The target is a GCN5-like N-acetyltransferase.

Target sequence: MDQLATTLVGELPPDFARWDELLALILSAFAYMDGVIDPPSSAHLLTPESLRRKAGQETGFLALENGRIVGCIFALEREKDFYVGKLAVEPGLQGRGIAGRLMQAVEDLARRHGKQALELQTRIELTANHAAFARLGFHETGRTAHEGHDRPTSITMRKVLS

Starting nanobody, numbered sequentially along the chain: EVQLVESGGGVVQPGGSLRLSCAASGFTFSDYVMYWYRQAAGIERELIAAISEFGATYYVDSVKGRFTISRDNSENTMYLQMNSLRAEDTGLYYCARGDEDDDRDDYMRVSIWGQGTLVTVSS

The predicted pose of the binder on its target:
């Protein structure tokens, strides 16, 4: 099977040191939002140091293909659920189910911790993302506005776990 | 009490320079993302520059290359060096503190505002 790439999904290891590579992945995956969303993304302020801090406070999962980081997701444990953030997949590899496998890893974590749901937010302008999260079992539960805006700027989406 | 106090505003001719300062007190300054916003008469505040607790910077296109944000954590002070000023830069400039790194919707959220310092660019 000379053409089949194997993608492995796993928890960020305790001795992980490839922060520059992870940052490059996140920035490349989020670049399409530039000029589309308002206000701008806080991803512009990420550094290897801030990612290391996030990984010490949250559970991260990586998708690896031939040893290369091709996706990530972070999960923040809350009292009754997990909040999902920084779901990123290399732009050339989208549509291969990598995001779904990363999300499944978070679902499995949440069930092991007895949590009832996953929650995320996404910008109003990113309608393709709304549809993608709906296909993963999320539904809209609310809308919020960033300071300085008189209209909703984000939607909150939630997936109830059975 | 958490406070942000801006200074350094004034009247300047087009092409001139100003340096704004924001003195912070009442919190651990080095732990926070900090912002500069501006507000021209009759319009909403707009983000113009940001600096993270680790020194990463962001600028909106209208100021990129002309303005430089910086911070001195030992003095609990943020700066905005404004060069090549234009009439459109006239406005009230606000220092702002961001939330802790809570990026639940990837947003540059403001938790505290300063009172503002006025910059007027006119010939």
């Amino acid at each position: 099977m000379d053409q089949l790439a194997t993608t492995l999904v796993g928890e960020l290891p305790p001795d992980f040191a490839r922060w520059d590579e992870l940052l490059a992945l996140i920035l490349s995956a989020f670049a399409y939002m530039d000029g589309v969303i308002d206000p701008p993304s806080s991803a512009h302020l990420l550094t290897p140091e801030s990612l290391r801090r996030k990984a010490g406070q949250e559970t991260g999962f990586l998708a690896l293909e031939n040893g290369r980081i091709v996706g990530c997701i972070f999960a923040l444990e809350r009292e009754k659920d997990f909040y999902v953030g920084k779901l990123a997949v290399e732009p050339g590899l989208q549509g291969r189910g990598i995001a779904g496998r990363l999300m499944q890893a978070v679902e499995d974590l949440a069930r092991r911790h007895g949590k009832q749901a996953l929650e995320l937010q996404t910008r109003i302008e990113l309608t393709a993302n709304h549809a993608a999260f709906a296909r993963l079992g999320f539904h809209e539960t609310g809308r919020t506005a960033h300071e300085g805006h008189d209209r909703p700027t984000s939607i909150t989406m939630r997936k109830v776990l059975s | 009490e958490v406070q942000l106090v801006e200074s350094g505003g004034g009247v300047v001719q087009p092409g001139g320079s100003l340096r704004l300062s924001c003195a912070a007190s009442g919190f651990t300054f080095s732990d926070y993302v900090m912002y500069w916003y501006r507000q021209a008469a009759g319009i909403e505040r707009e983000l113009i520059a940001a600096i993270s607790e680790f020194g990463a910077t962001y600028y909106v296109d209208s100021v990129k290359g002309r303005f430089t944000i910086s911070r001195d954590n030992s003095e609990n002070t943020m700066y905005l060096q404004m060069n090549s000023l234009r009439a459109e830069d006239t406005g009230l400039y606000y220092c702002a503190r961001g939330d802790e790194d809570d990026d639940r919707d990837d947003y540059m959220r403001v938790s505290i505002w300063g009172q503002g310092t006025l910059v007027t660019v006119s010939s």

Every structure and binding outcome here is a computed prediction, with nothing measured.

The first step, Ala50Met in the binder's CDR2, ranks lower than the starting design, which remains the reference (the best design so far). Ala50 rests against target Leu45. With methionine there is no reliable model of the complex, so crowding by the longer side chain is only a guess.

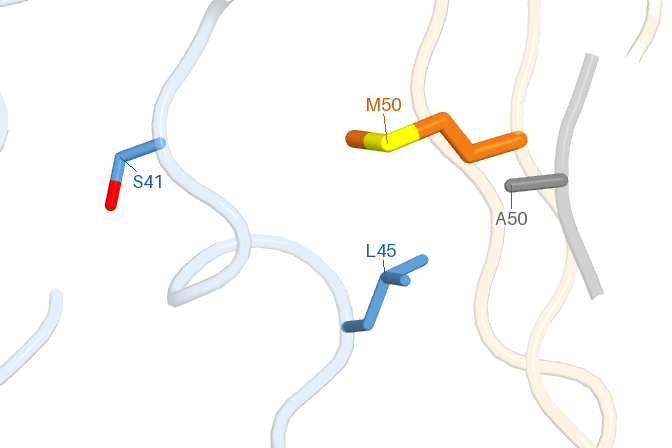
Ala50Met near target Ser41 and Leu45, with the old side chain gray, the new one orange and target residues blue. Each close-up shows one of several predicted models, with close polar atoms joined by dashes; the text counts only contacts that most of the models share.

With Tyr58Arg, also in CDR2, computed binding goes down sharply. The tyrosine lies against target Pro40 and His44, whose rings suit an aromatic partner. Arginine may be a poor substitute for that flat surface, but the variant cannot be placed with confidence.

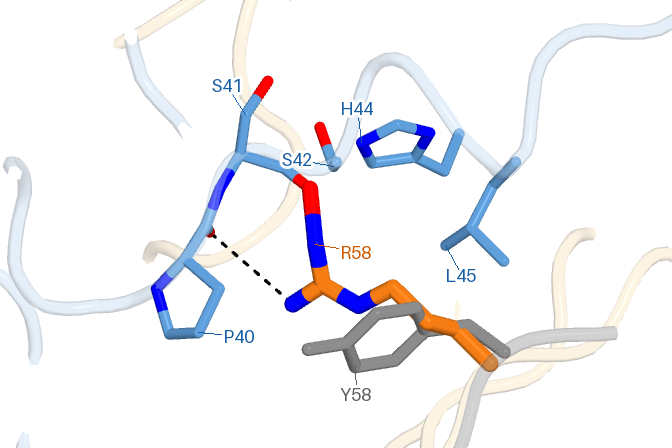
Tyr58Arg beside target Pro40, His44 and Leu45.

Arg104Leu in CDR3 is predicted to be damaging. The arginine touches target Tyr83. Leucine removes its charge and shortens its reach, though the resulting pose is too uncertain to say which matters.

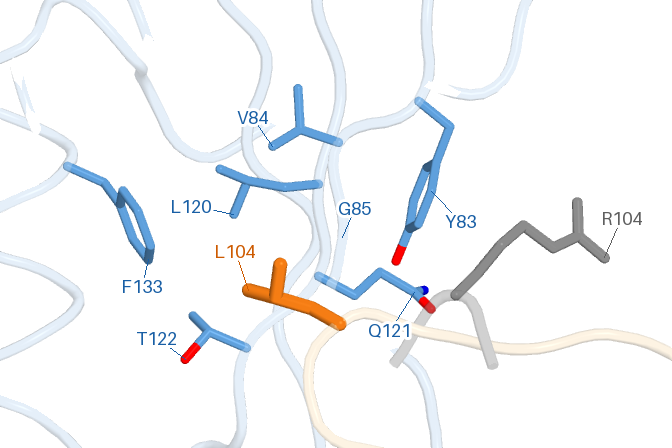
Arg104Leu laid onto the earlier pose, near target Tyr83, Gln121 and Phe133.

Gly55Asp in CDR2 ranks higher and becomes the reference. Neither residue makes a lasting contact with the target, so contacts do not explain the gain. Aspartate might restrict the loop's flexibility or shift its charge favorably.

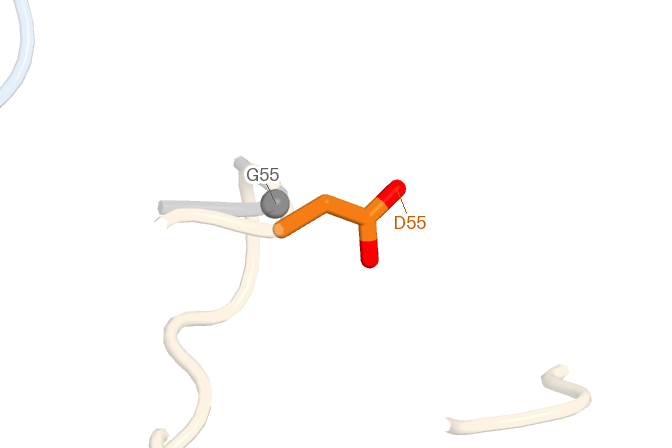
Gly55Asp, with no target residue close enough to draw.

Made on this new reference, Arg104Ile lowers computed binding. Arginine lies against target Tyr83, near the like-charged Arg78. Isoleucine instead settles among target Val84, Gly85, Leu87, Leu120 and Phe133, with a backbone hydrogen bond to Gln121, which binder Tyr107 now bonds to as well. These contacts look attractive and leave the loss unexplained.

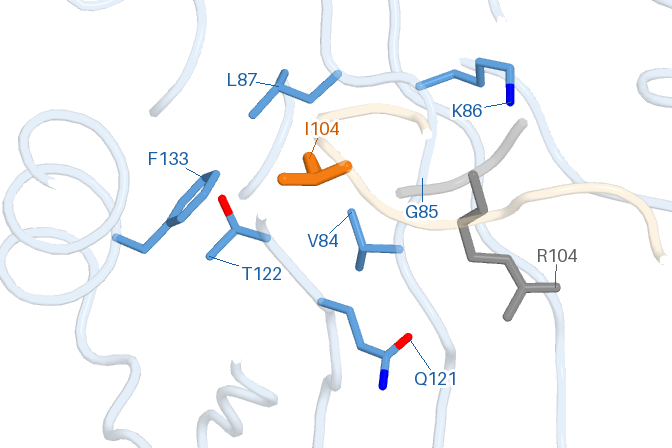
Arg104Ile near target Val84, Leu87 and Phe133, with the old binder laid onto the new pose.

Asp102Tyr in CDR3 is predicted to be tolerated, ranking about level with the reference, and is not kept. Neither side chain engages the target steadily. Binder Val110 picks up a contact with target Glu147, to no evident benefit.

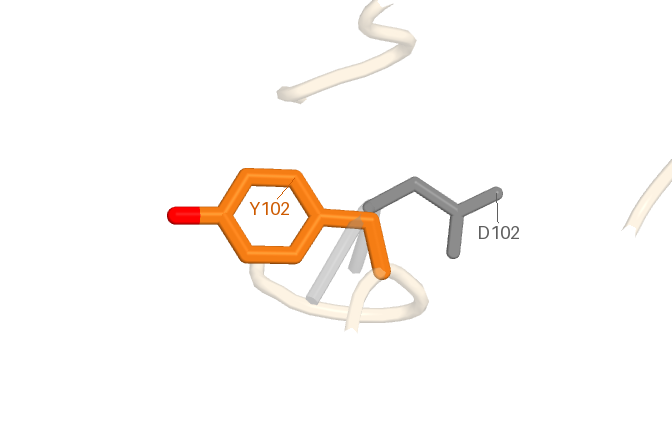
Asp102Tyr, with no target residue within drawing range.

Asp102Leu leaves computed binding essentially unchanged, so Asp102 stays. Unlike aspartate, leucine reaches target Gln57, and binder Val110 again meets target Glu147. The two replacements suggest that this position contributes little.

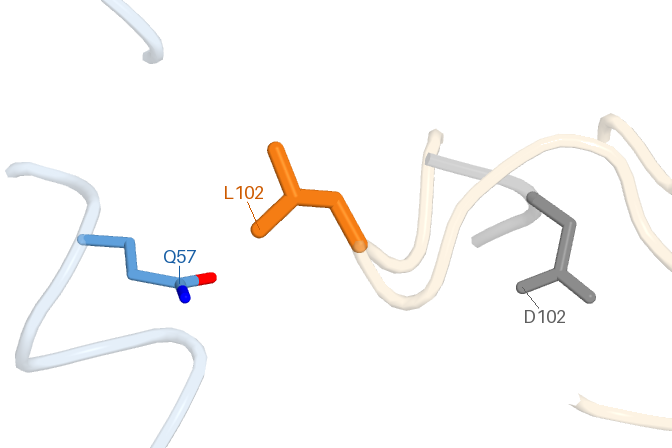
Asp102Leu beside target Gln57, with the old binder laid onto the new pose.

Tyr107Gly in CDR3 sends computed binding up sharply and joins Asp55 in the reference. The tyrosine sits against target Arg123, His146 and Ser154, hydrogen bonding to the serine. Glycine instead bonds to His146 through its backbone. Meanwhile, binder Asp105 gains a backbone hydrogen bond to target Arg123, and binder Met108 reaches target Pro39. Removing the ring plausibly lets the surrounding loop seat better.

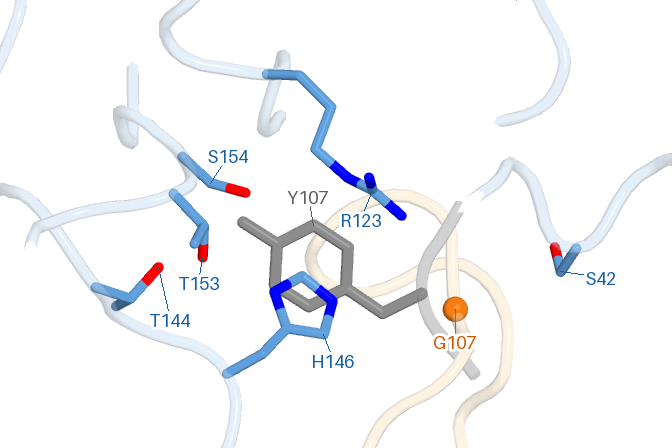
Tyr107Gly among target Arg123, His146 and Ser154.

Arg104Leu, now tried with Asp55 and Gly107 present, ranks far lower. Arginine only grazes target Tyr83 and Gln121, while leucine contacts target Gly85, Lys86, Leu87 and Phe133. Binder Val33 gains target Leu45, but binder Met108 loses target Pro39. Accommodating the leucine may shift the binder into a less favorable arrangement.

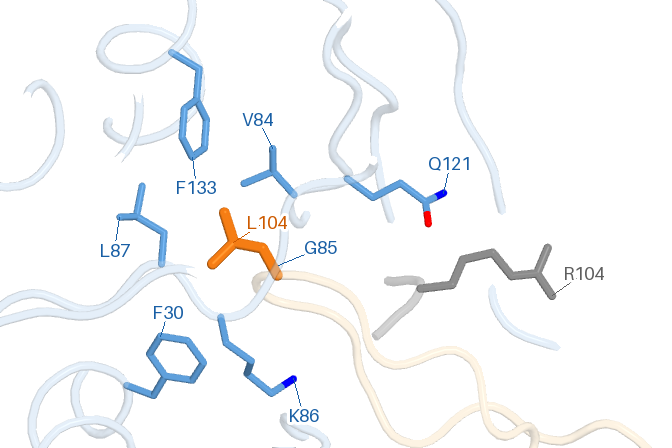
Arg104Leu near target Gly85, Lys86, Leu87 and Phe133, with the old binder laid onto the new pose.

The charge reversal Asp106Arg in CDR3 is predicted to be severely damaging. Aspartate forms a salt bridge with target Lys86, touches and hydrogen bonds to Ser41, and makes backbone hydrogen bonds with Ser42 and Arg123. Arginine retains only backbone bonding. A positive side chain probably fits badly where the target offers a lysine.

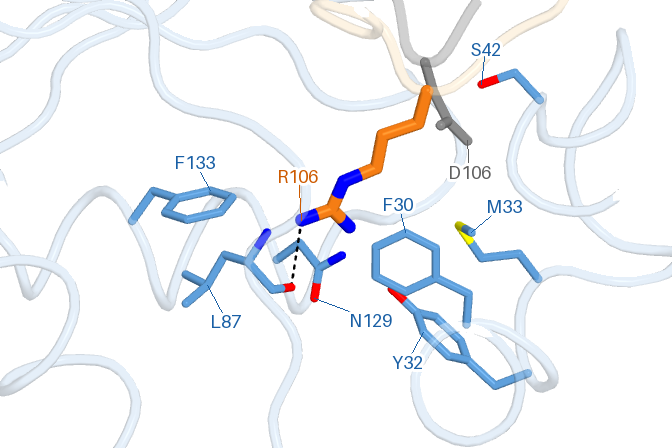
Asp106Arg with target Phe30, Met33, Ser42 and Leu87.

At the same position, Asp106Thr ranks far below the reference. Only the backbone hydrogen bond to target Arg123 survives. Since a small neutral residue also fails, the likely problem is losing aspartate's network with target Ser41, Ser42 and Lys86, beyond any effect of arginine's bulk or charge.

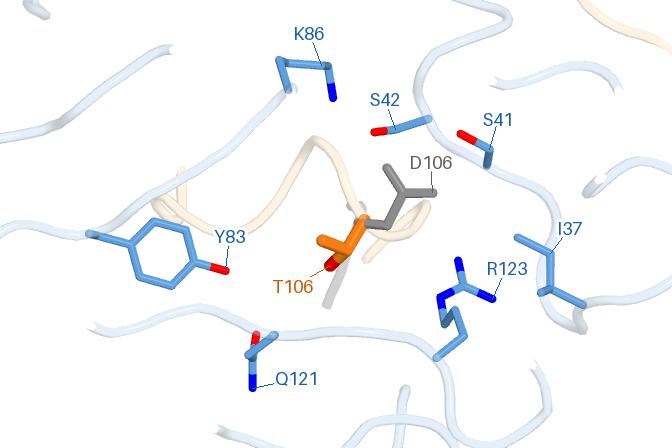
Asp106Thr among target Ser41, Ser42, Lys86 and Arg123.

Arg109Glu in CDR3 brings computed binding down steeply. Arginine only brushes target Ala145, His146 and Glu147, whereas glutamate rests on His146. Placing an acid near target Glu147, in an already acidic binder loop, may be unfavorable, since charges can interact without close packing.

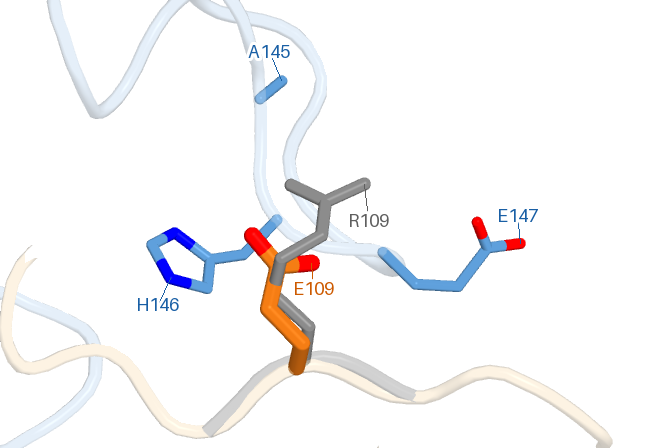
Arg109Glu beside target Ala145, His146 and Glu147.

Back in CDR2, Phe54Asn ranks much lower. The phenyl ring spans Glu49, Ser50 and Arg53 on a target helix, while asparagine reaches only Glu49. Binder Asp105 also loses its backbone bond to target Arg123. New contacts from binder Asp106, Met108 and Trp113 to target Arg123, Pro40 and Glu147, respectively, apparently cannot compensate.

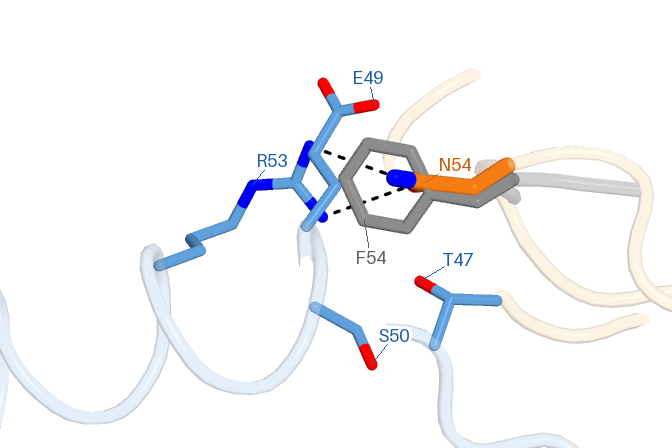
Phe54Asn facing target Glu49, Ser50 and Arg53.

The next step, Ala56Val in CDR2, is predicted to be damaging. Valine keeps alanine's contact with target Leu45 and adds Thr47, while binder Ser52 also meets Leu45. Despite the added contacts, the branched side chain may be too bulky for a comfortable fit.

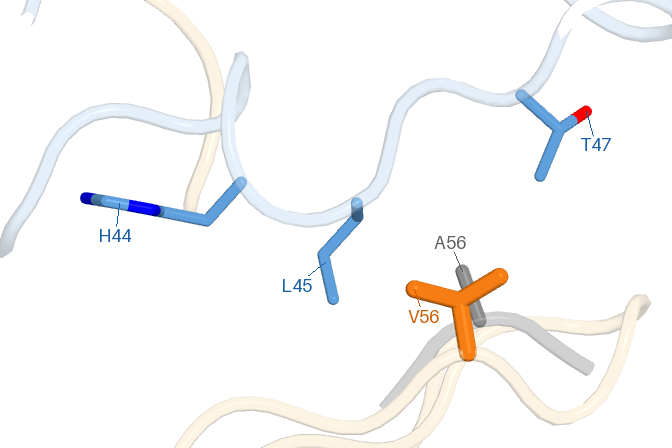
Ala56Val near target His44, Leu45 and Thr47.

With Phe54His, computed binding goes down by a large margin. Histidine holds on to target Glu49 and Ser50 but misses Arg53. As with asparagine, binder Met108 gains target Pro40 and binder Asp105 loses its bond to target Arg123. Aromatic character alone seems insufficient, and the larger, nonpolar phenyl ring probably covers this helix better.

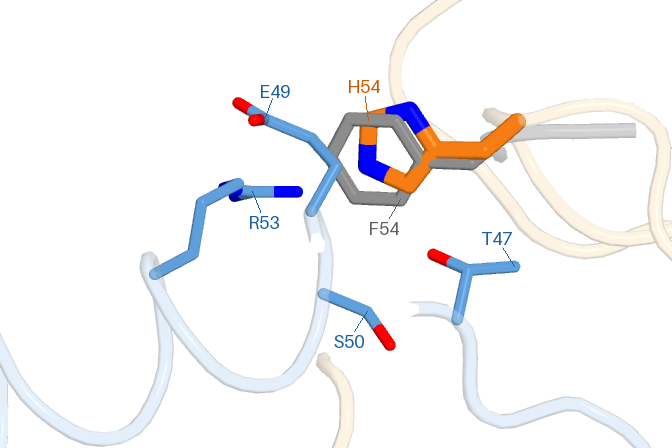
Phe54His facing target Glu49, Ser50 and Arg53.

Arg104Glu ranks lower than the reference. Glutamate lies against target Tyr83, replacing arginine's faint contacts with Tyr83 and Gln121, and binder Asp106 gains a hydrogen bond to target Ser154. The contacts do not show why arginine outranks both hydrophobic and acidic replacements. Perhaps its charge helps balance the aspartates around it in CDR3.

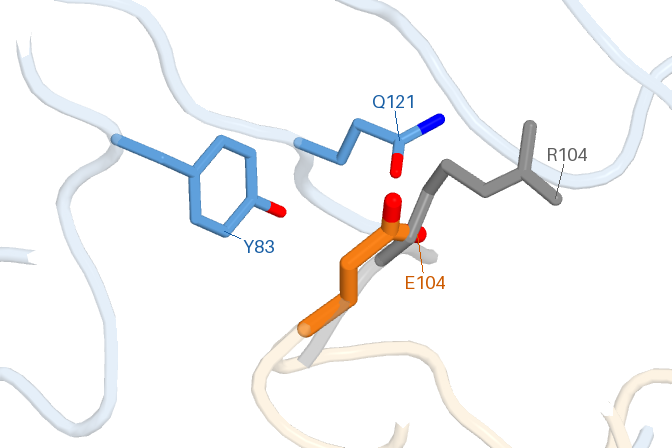
Arg104Glu beside target Tyr83 and Gln121.

Ala56Ile is predicted to be strongly damaging. Like valine, isoleucine touches target Thr47 as well as alanine's partner, Leu45. The penalty grows with side-chain size, which supports the idea that space here is tight.

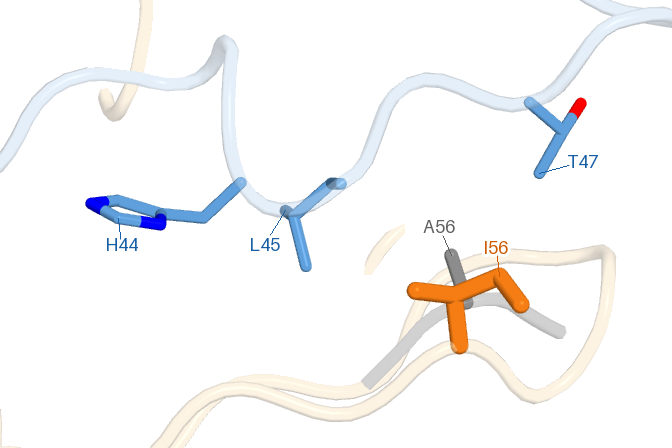
Ala56Ile near target His44, Leu45 and Thr47.

Glu53Pro in CDR2 ranks far lower. The binder's glutamate lies along target Arg53 and forms a salt bridge with it, whereas proline has no stable contact and may also distort the loop. Binder Arg104 and Met108 gain target Leu76 and Pro40, respectively, but binder Asp105 loses its backbone bond to target Arg123.

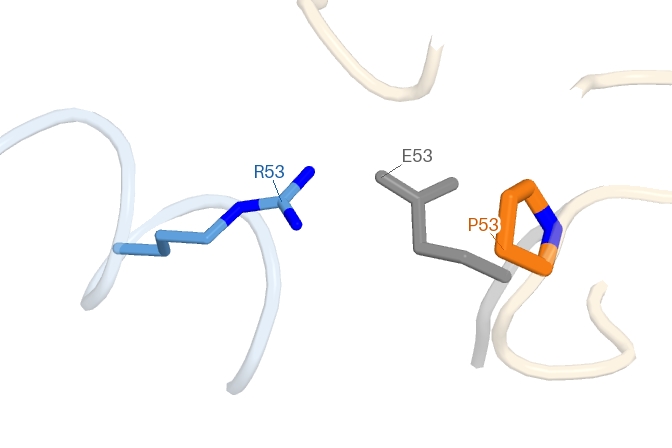
Glu53Pro opposite target Arg53.

The best design overall carries Gly55Asp and Tyr107Gly. It ranks far higher than the start, and its interface is predicted with moderate confidence.

Final sequence: EVQLVESGGGVVQPGGSLRLSCAASGFTFSDYVMYWYRQAAGIERELIAAISEFDATYYVDSVKGRFTISRDNSENTMYLQMNSLRAEDTGLYYCARGDEDDDRDDGMRVSIWGQGTLVTVSS

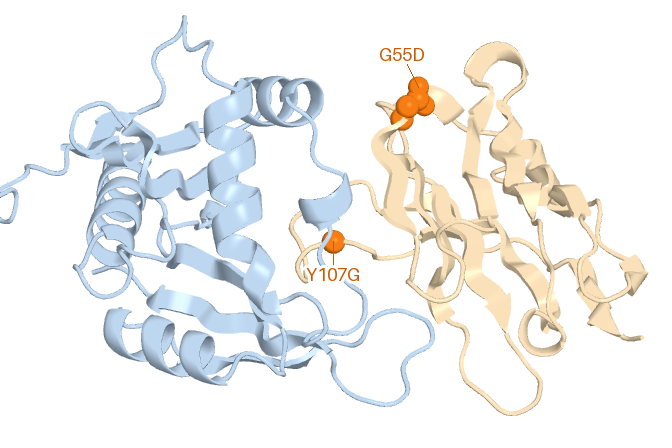
The final complex, with the target pale blue, the binder pale orange and the replacements Gly55Asp and Tyr107Gly as orange spheres.

In CDR2, the predictions favor an acid at binder position 53 to pair with target Arg53, phenylalanine at 54 across the same helix, and tyrosine at 58 against target Pro40 and His44. Small alanines at binder positions 50 and 56 suit target Leu45. Aspartate is preferred to glycine at 55, without a steady contact to explain it.

In CDR3, they favor binder Asp106 for target Ser41, Ser42 and Lys86, followed by glycine at 107 and with arginines retained at 104 and 109. Several unvaried binder residues also carry the modelled interface: Asp103 pairs with target Lys54 and Lys86, Asp105 hydrogen bonds to target Gln121, Arg123, Thr144 and Ser154, Met108 lies against target Pro39 and Leu45, and Val110 and Trp113 meet target Glu147.

The predictions argue against adding bulk beside target Leu45, putting smaller polar residues in place of binder Phe54, or removing the charges at binder positions 53, 104, 106 and 109. Extra hydrophobic contacts alone are a poor guide to computed binding on this surface.